The target is an archaeal bacteriohemerythrin.

Target sequence: MSVRIVEIDEQHKGWLELVNYLYHSMRDGRSQEALALALKEMVDYSNNHFATEERLMKKYHYPHLELHRNEHESFRAKVRGYVENYNKENMVLAMDVVQFMSTWILNHIRTVDKGYSNYLIDKGIIRR

Starting binder: DMTLKEKIDELAKKITGPYADKAKDILEKIVDDIENFDGDKDAIIDNAQAGLDKARDIIFDSGDMSDEVEDLYLEIYYEILELLFRLALQ

Here is the predicted structure of the unmutated complex.
């Protein structure tokens, strides 16, 4: 397992389940209102996940916490664009959201593994 | 149920010939690299993400990105995504 923090690992899996739900909602032809609700749930989940990561990184004095916070803010800015498009056009760009979320979370897991998990291993807080 | 490579074949049938070959080659290479995984998961994930974007651009440039083609591309994309997530979480 590349990421060794159980709470963060569980949240990464939960996030994938929400992306899967949006994908299937689009394929099943669900209403734009239902797709917008799914998008809102993904936004809420990601903010809770970011809060968990930042709290743990602060607890263990991770030196790159601010860089990681900047990555979270970049994500929020992009997601605001999808939400604004729904508010203006009454349309969720579901394919774009699925592709963005999938790409972002994949790279995010790798960043946590290479940065934060390795930091904790080097400090003897978790095992390799 | 159709395999991922069979879905890629079906996608290629719906695209103008030269664009079909390019998109199919890219998508099949992604699947082959994942199936033949030999420990460098970062390279596989990077190449897969770039390949998916390139394949989408090729299909779009063909002028054949109907709703049907887009749905099939997204199905292929999602299946590849699930494989990549399993790889990343190992």
């Amino acid at each position: 397992m590349s990421v060794r923090i159980v709470e963060i690992d569980e949240q990464h899996k939960g996030w994938l389940e929400l992306v899967n739900y949006l994908y299937h909602s689009m394929r099943d032809g669900r209403s734009q209102e239902a797709l917008a609700l799914a998008l809102k749930e993904m936004v809420d989940y990601s903010n809770n996940h970011f809060a968990t990561e930042e709290r743990l990184m602060k607890k263990y004095h991770y030196p790159h916490l601010e860089l990681h916070r900047n990555e979270h803010e970049s994500f929020r800015a992009k997601v605001r664009g999808y939400v604004e498009n729904y508010n203006k056009e009454n349309m969720v760009l579901a394919m774009d959201v699925v592709q963005f979320m999938s790409t972002w979370i994949l790279n995010h897991i790798r960043t946590v593994d290479k940065g934060y998990s390795n930091y904790l291993i080097d400090k003897g807080i978790i095992r390799r | 149920d159709m395999t991922l490579k069979e879905k890629i074949d079906e996608l290629a049938k719906k695209i103008t010939g030269p664009y079909a070959d390019k998109a199919k080659d890219i998508l099949e290479k992604i699947v082959d690299d994942i199936e033949n995984f030999d420990g460098d998961k970062d390279a596989i994930i990077d190449n897969a993400q770039a390949g998916l974007d390139k394949a989408r651009d090729i299909i779009f440039d063909s002028g054949d990105m109907s709703d049907e083609v887009e749905d099939l591309y997204l199905e292929i994309y999602y299946e590849i995504l699930e494989l990549l997530f399993r790889l990343a979480l190992q």

Every structure and every verdict on binding here comes from computation, not from experiment.

## Mutant 1: F85→D

The binder's F85, in helix 4, rests against the target's L16, I105 and L106. Would you expect F85→D to loosen the binder's hold?

Result: Yes, the predicted hold loosens sharply, and no reliable bound arrangement emerges. Burying a charge among greasy side chains is probably too costly. The starting design remains the incumbent, the best so far.

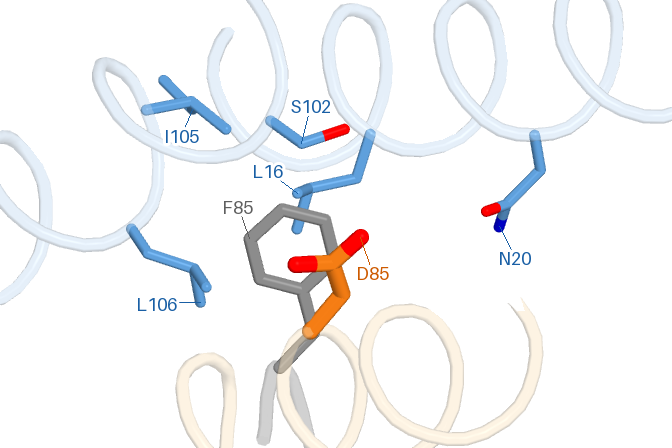
F85→D near the target's L16, I105 and L106, with the old side chain gray, the new one orange and target residues blue. These views use one predicted model apiece and draw its polar contacts as dashes; the text counts only contacts that most of the models share.

## Mutant 2: S66→N and D67→Q

Neither the binder's loop residue S66 nor D67 in helix 4 keeps contact with the target. Do S66→N and D67→Q weaken binding?

Result: No, predicted binding looks unaffected. The replacements also stay clear of the target, which likely explains it. The incumbent stays.

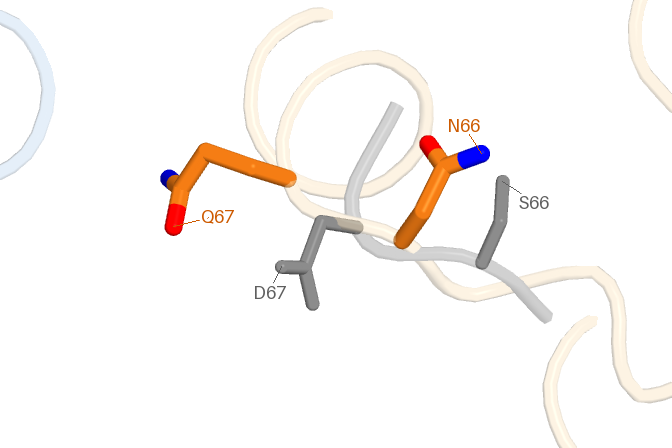
S66→N and D67→Q, with no target residue near enough to draw.

## Mutant 3: S66→N and E70→F

The binder's S66 has no lasting partner, while E70 in helix 4 leans on the target's M95. How do S66→N and E70→F affect binding strength?

Result: Predicted strength is about the same, so neither change is kept. N66 stays out of the interface, F70 touches the target's M26 and M95, and the binder's D53 gains a hydrogen bond to target Q99. These added contacts bring no clear benefit.

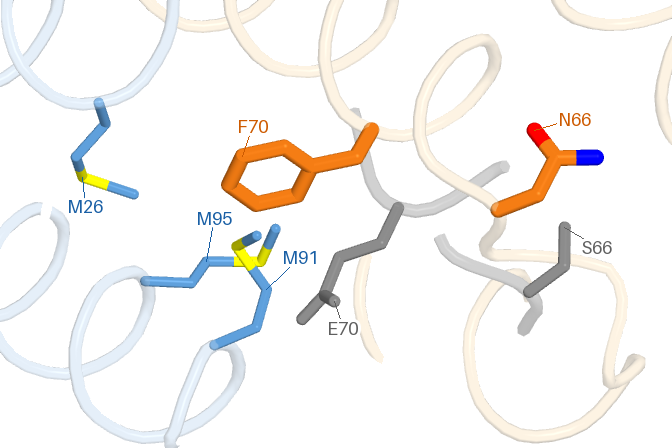
S66→N and E70→F, with the target's M26, M91 and M95.

## Mutant 4: I45→M and R56→E

In binder helix 3, I45 lies against the target's R110. R56 touches target M95, hydrogen-bonds to Q99 and forms a salt bridge with D96. Does the mutant with I45→M and R56→E show enhanced affinity over the incumbent?

Result: No, predicted affinity is diminished, and the binder's placement becomes uncertain. Repulsion between E56 and the target's D96 is plausible, though I45→M may contribute. Both changes are dropped.

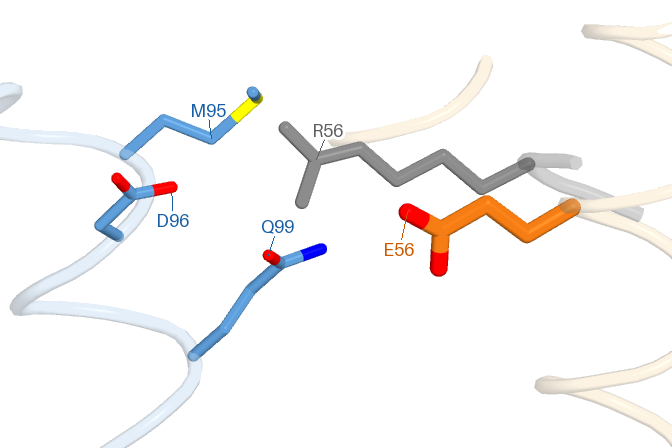
R56→E beside the target's M95, D96 and Q99.

## Mutant 5: Q90→S

The binder's last residue, Q90, makes a backbone hydrogen bond with the target's S2. Would you expect Q90→S to loosen the hold?

Result: No, the modelled hold is essentially unchanged. S90 has no persistent contact, suggesting that this terminal bond matters little. The incumbent stands.

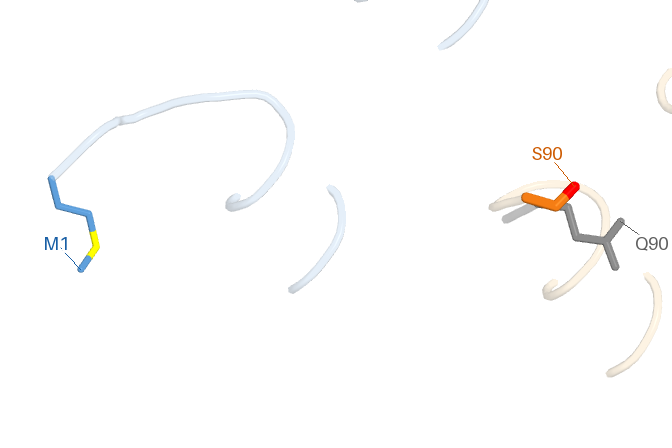
Q90→S near the target's M1.

## Mutant 6: D67→Q and L81→F

The binder's D67 sits clear of the target, whereas L81 in helix 4 meets target S102 and L106. Do D67→Q and L81→F weaken binding?

Result: No, they greatly strengthen predicted binding, and this mutant becomes the incumbent. F81 keeps leucine's contacts and also reaches the target's L16 and I105. Q67 still has no partner and made no evident difference in mutant 2, so the likely cause is the ring filling a hydrophobic patch more fully.

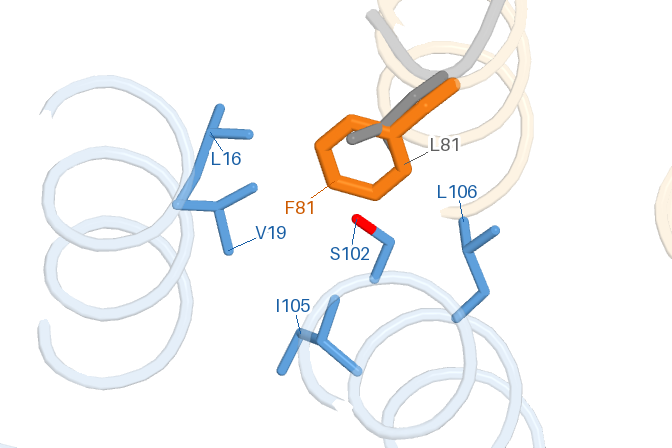
L81→F among the target's L16, V19, S102, I105 and L106.

## Mutant 7: F81→N

The binder's F81 now spans the target's L16, S102, I105 and L106. What does F81→N do to binding strength?

Result: Predicted strength falls steeply. N81 only grazes the target's S102 and L106, apparently too small and polar to cover the patch. This single change shows how much rests on position 81, and F81 stays.

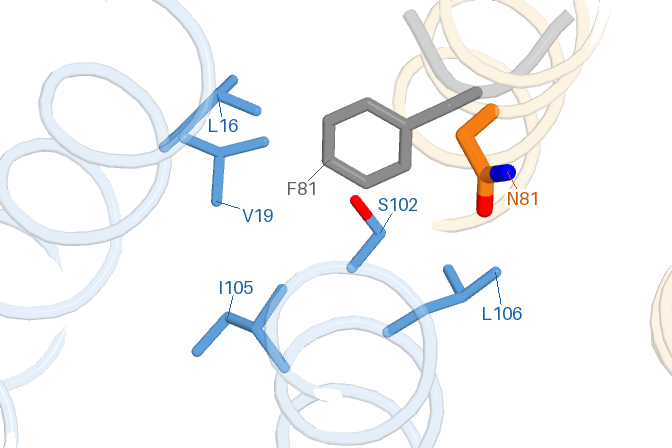
F81→N facing the target's L16, V19, S102, I105 and L106.

## Mutant 8: E75→D

The binder's E75, in helix 4, just brushes the target's Y23. Does the E75→D mutant show enhanced affinity over the incumbent?

Result: Yes, predicted affinity is enhanced, making this the new incumbent. D75 hydrogen-bonds to the target's Y23 and forms a salt bridge with R27. The binder's D71 also pairs with R27, and L74 settles against it. The charge is unchanged, so the shorter side chain probably just positions it better.

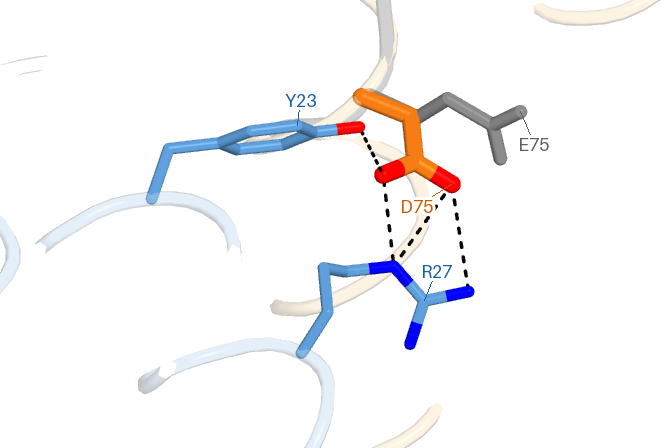
E75→D with the target's Y23 and R27.

## Mutant 9: I45→D and D46→Q

The binder's I45 rests on the target's R110, and D46 forms a salt bridge with that same arginine. Would you expect I45→D and D46→Q to loosen the hold?

Result: Yes, the predicted hold loosens, and the incumbent is retained. D45 takes over the salt bridge, while Q46 scarcely reaches R110. Moving the charge may not repay the loss of isoleucine's nonpolar contact, though the two changes cannot be separated.

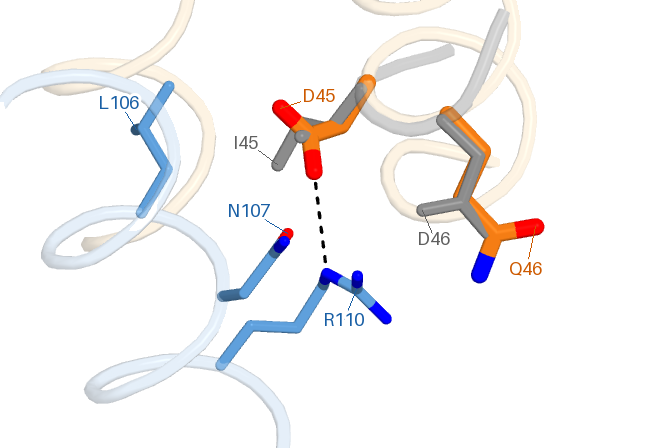
I45→D and D46→Q near the target's L106, N107 and R110.

## Mutant 10: I45→V and Y78→F

The binder's I45 touches target R110. Y78, in helix 4, lies against target N20 and Y23 and hydrogen-bonds to N20. Do I45→V and Y78→F weaken binding?

Result: Yes, predicted binding weakens, so neither is kept. V45 touches the target's L106 and R110, and F78 touches V19, N20 and Y23 without the hydrogen bond. Elsewhere, binder F81 and F85 lose target L106, and binder L74 loses R27. This looser packing may matter, but neither change can be singled out.

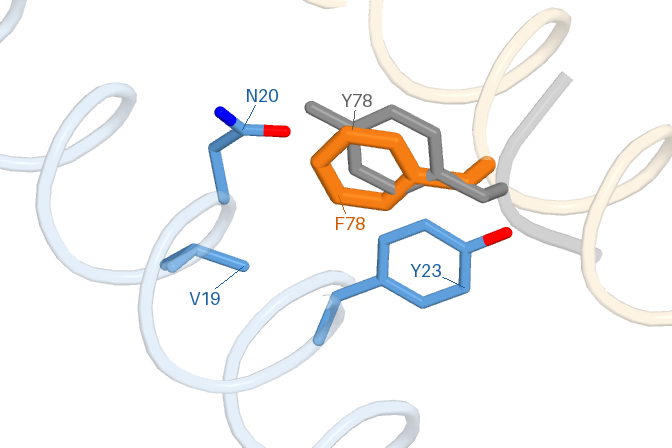
Y78→F beside the target's V19, N20 and Y23.

## Mutant 11: R56→F and Y77→I

The binder's R56 engages the target's M95, D96 and Q99, while Y77 in helix 4 covers Q99 and S102. How do R56→F and Y77→I affect binding strength?

Result: Predicted strength hardly moves, and the incumbent stays. F56 lies against arginine's former partners without its polar bonds, and I77 keeps only Q99. Binder F60 and M65 pick up target L93 and M95, respectively, while F81 loses L16 and I105. Gains and losses may cancel.

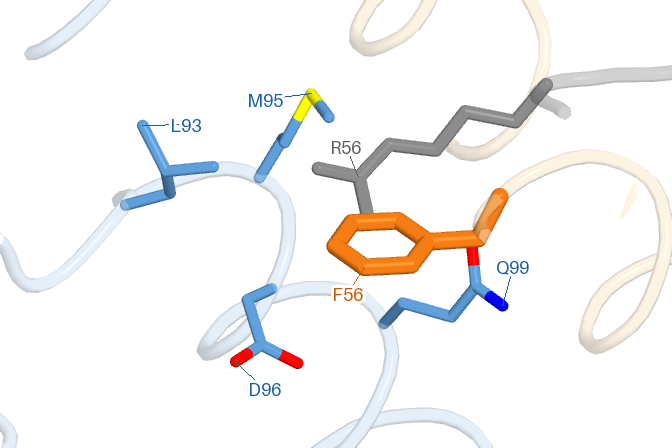
R56→F with the target's L93, M95, D96 and Q99.

## Mutant 12: Q49→E and F81→M

The binder's Q49, in helix 3, skims the target's T103, L106, N107 and R110, and F81 covers the patch around L16 and I105. Does the mutant with Q49→E and F81→M show enhanced affinity?

Result: No, predicted affinity is greatly diminished, and both changes are discarded. E49 gains a hydrogen bond to target N107 and a salt bridge with R110, but M81 reaches only S102 and L106, as leucine did. Losing the ring is the likelier cause.

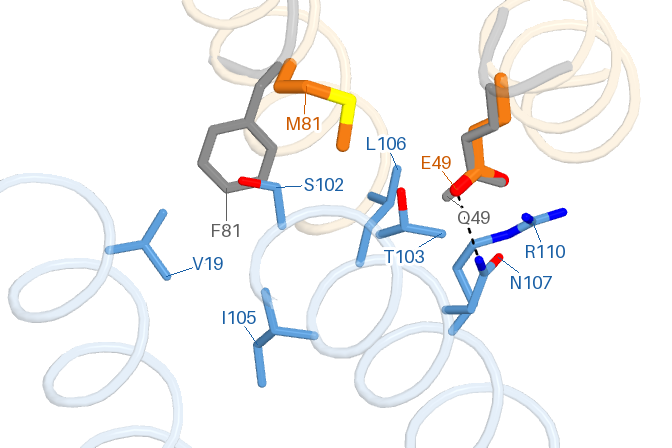
Q49→E and F81→M along the target's S102, I105, L106, N107 and R110.

## Mutant 13: Y77→W

The binder's Y77 sits against the target's Q99 and S102. Would you expect Y77→W to loosen the hold?

Result: No, the computed hold is about the same, leaving the incumbent in place. W77 keeps those contacts and adds target V98. With isoleucine also tolerated in mutant 11, this position seems to accept varied bulky side chains.

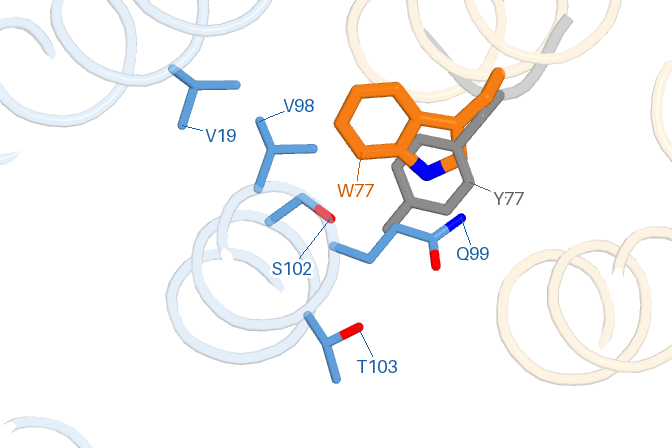
Y77→W near the target's V98, Q99 and S102.

## Mutant 14: R56→Y and F81→E

The binder's R56 bridges to target D96 and contacts M95 and Q99, while F81 nestles among L16, S102, I105 and L106. Do R56→Y and F81→E weaken binding?

Result: Yes, predicted binding is far weaker, with no dependable model of the complex. Position 56 accepted a ring in mutant 11, so suspicion falls mainly on E81, a charge facing hydrophobic surface. The incumbent stands.

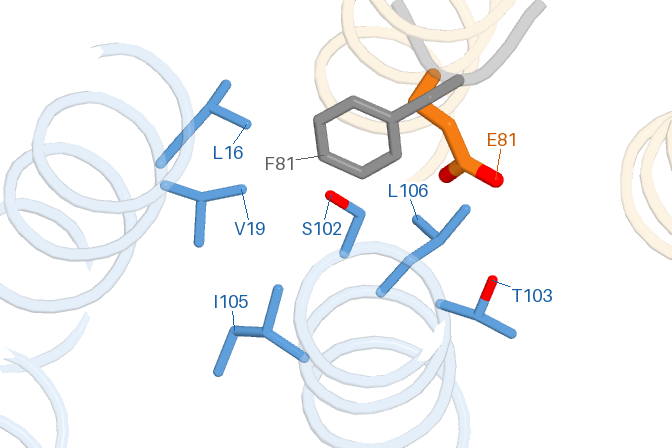
F81→E amid the target's L16, V19, S102, I105 and L106.

## Mutant 15: I45→V and F85→M

The binder's I45 meets target R110, and in the incumbent F85 contacts L16, L106 and I109. What do I45→V and F85→M do to binding strength?

Result: Predicted strength is essentially unaffected, and neither is adopted. V45 again touches the target's L106 and R110, while M85 keeps L16 and L106. Unlike aspartate, methionine preserves the greasy character that position 85 appears to need.

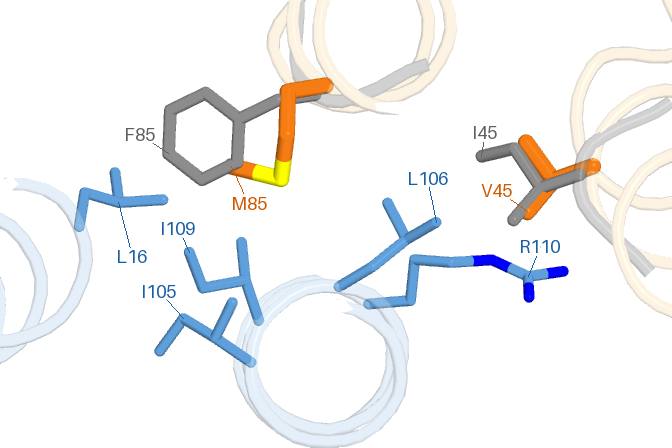
I45→V and F85→M with the target's L16, I105, L106, I109 and R110.

## Mutant 16: L84→R

The binder's L84, in helix 4, presses on the target's L106. Does the L84→R mutant show enhanced affinity over the incumbent?

Result: No, predicted affinity is much diminished, and the binder finds no convincing placement. A long, charged side chain probably fits poorly against L106, and the target's nearby R110 could repel it. L84 stays.

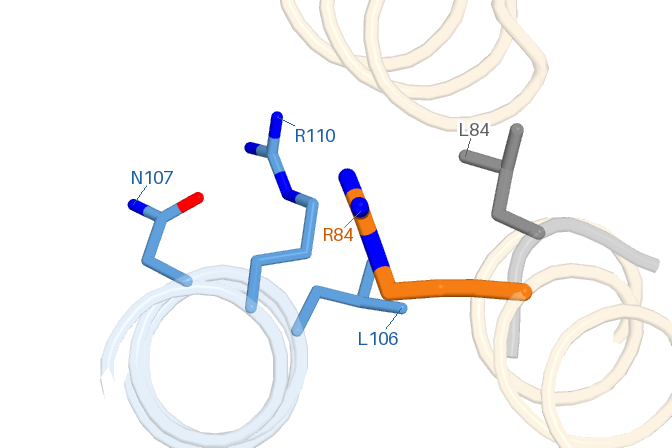
L84→R, laid onto the earlier design's bound position, near the target's L106, N107 and R110.

## Mutant 17: Q49→S and Y78→M

The binder's Q49 lightly touches target T103, L106, N107 and R110, while Y78 contacts Y23 and hydrogen-bonds to N20. Would you expect Q49→S and Y78→M to loosen the hold?

Result: No, the predicted hold is much the same, and the incumbent remains. S49 grazes target L106, M78 covers V19, N20 and Y23, and the binder's E82 now hydrogen-bonds to N20. Tyrosine's own hydrogen bond thus seems replaceable, so its loss may not fully explain mutant 10.

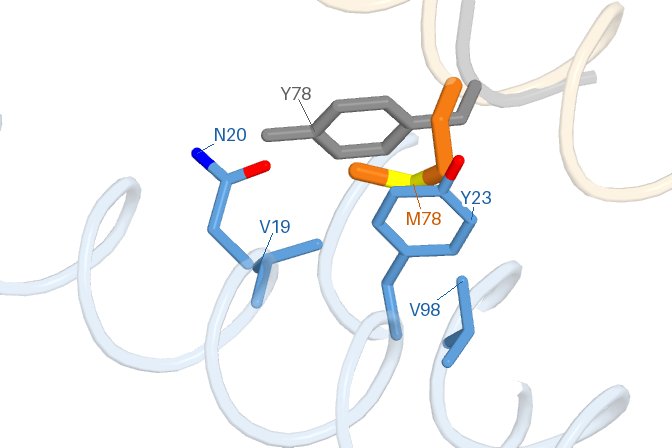
Y78→M beside the target's V19, N20, Y23 and V98.

## Mutant 18: D42→Y and L84→W

The binder's D42, in helix 3, forms salt bridges with target R110 and K114, plus a backbone hydrogen bond with R110. L84 rests on target L106. Do D42→Y and L84→W weaken binding?

Result: Yes, predicted binding weakens severely, and no trustworthy bound structure emerges. Tyrosine cannot form the salt bridges, and tryptophan may crowd L106; either could be responsible. Both are rejected.

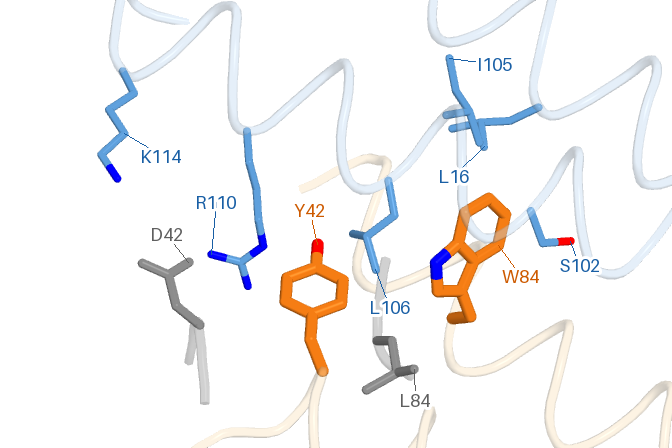
D42→Y and L84→W with the target's L106, R110 and K114.

## Mutant 19: M65→L and E70→F

The binder's loop residue M65 has no consistent contact, and E70 leans on the target's M95. How do M65→L and E70→F affect binding strength?

Result: Predicted strength increases, and this mutant becomes the incumbent. L65 and F70 both reach target M91, and F70 also touches M95. Binder F60 gains target V92 and M95, while L74 trades M26 for V98. A hydrophobic cluster appears to form. E70→F gave no clear gain in mutant 3, so the benefit may depend on L65 or on the changes kept since.

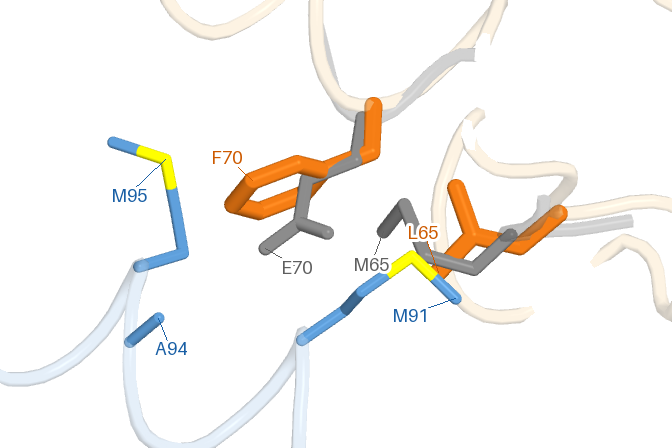
M65→L and E70→F around the target's M91, A94 and M95.

## What this target wants

The best design is mutant 19, which carries M65→L, D67→Q, E70→F, E75→D and L81→F. It is predicted to bind far better than the start, with a confidently modelled interface.

Final binder: DMTLKEKIDELAKKITGPYADKAKDILEKIVDDIENFDGDKDAIIDNAQAGLDKARDIIFDSGDLSQEVFDLYLDIYYEIFELLFRLALQ

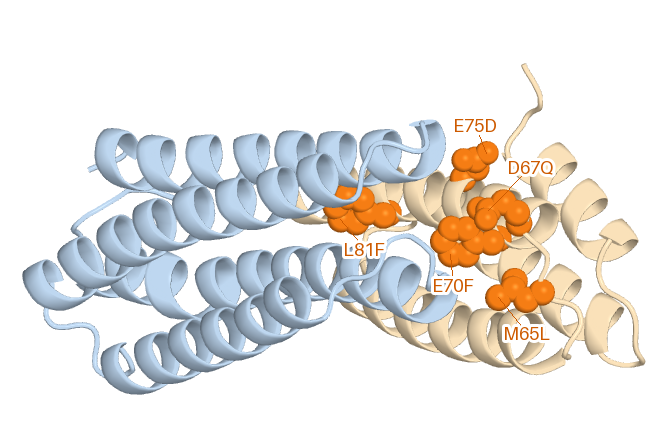
The final complex, with the target pale blue, the binder pale orange and side chains that differ from the start as orange spheres.

The predictions favor, above all, hydrophobic cover from binder helix 4 over the target's L16, I105 and L106. Phenylalanine does best of the residues tried at binder position 81, leucine suits 84, and phenylalanine or methionine serves at 85. Binder F60, L65 and F70 add a second nonpolar cluster around target M91, V92 and M95.

Around these patches, the predictions favor acidic binder residues facing the target's basic ones: D71 and the short D75 at R27, and D42 and D46 at R110, with D42 also reaching K114. Binder position 45 appears to suit isoleucine or valine. Positions 77 and 78 accept some other bulky side chains, though not in every combination, while 66, 67 and 90 seem to matter little.

Avoid charged or small polar residues on the hydrophobic face at binder positions 81, 84 and 85. Be wary also of extra bulk at 84, of removing the acids near target R110, and of an acid at 56 facing target D96, although these were tried only alongside other changes.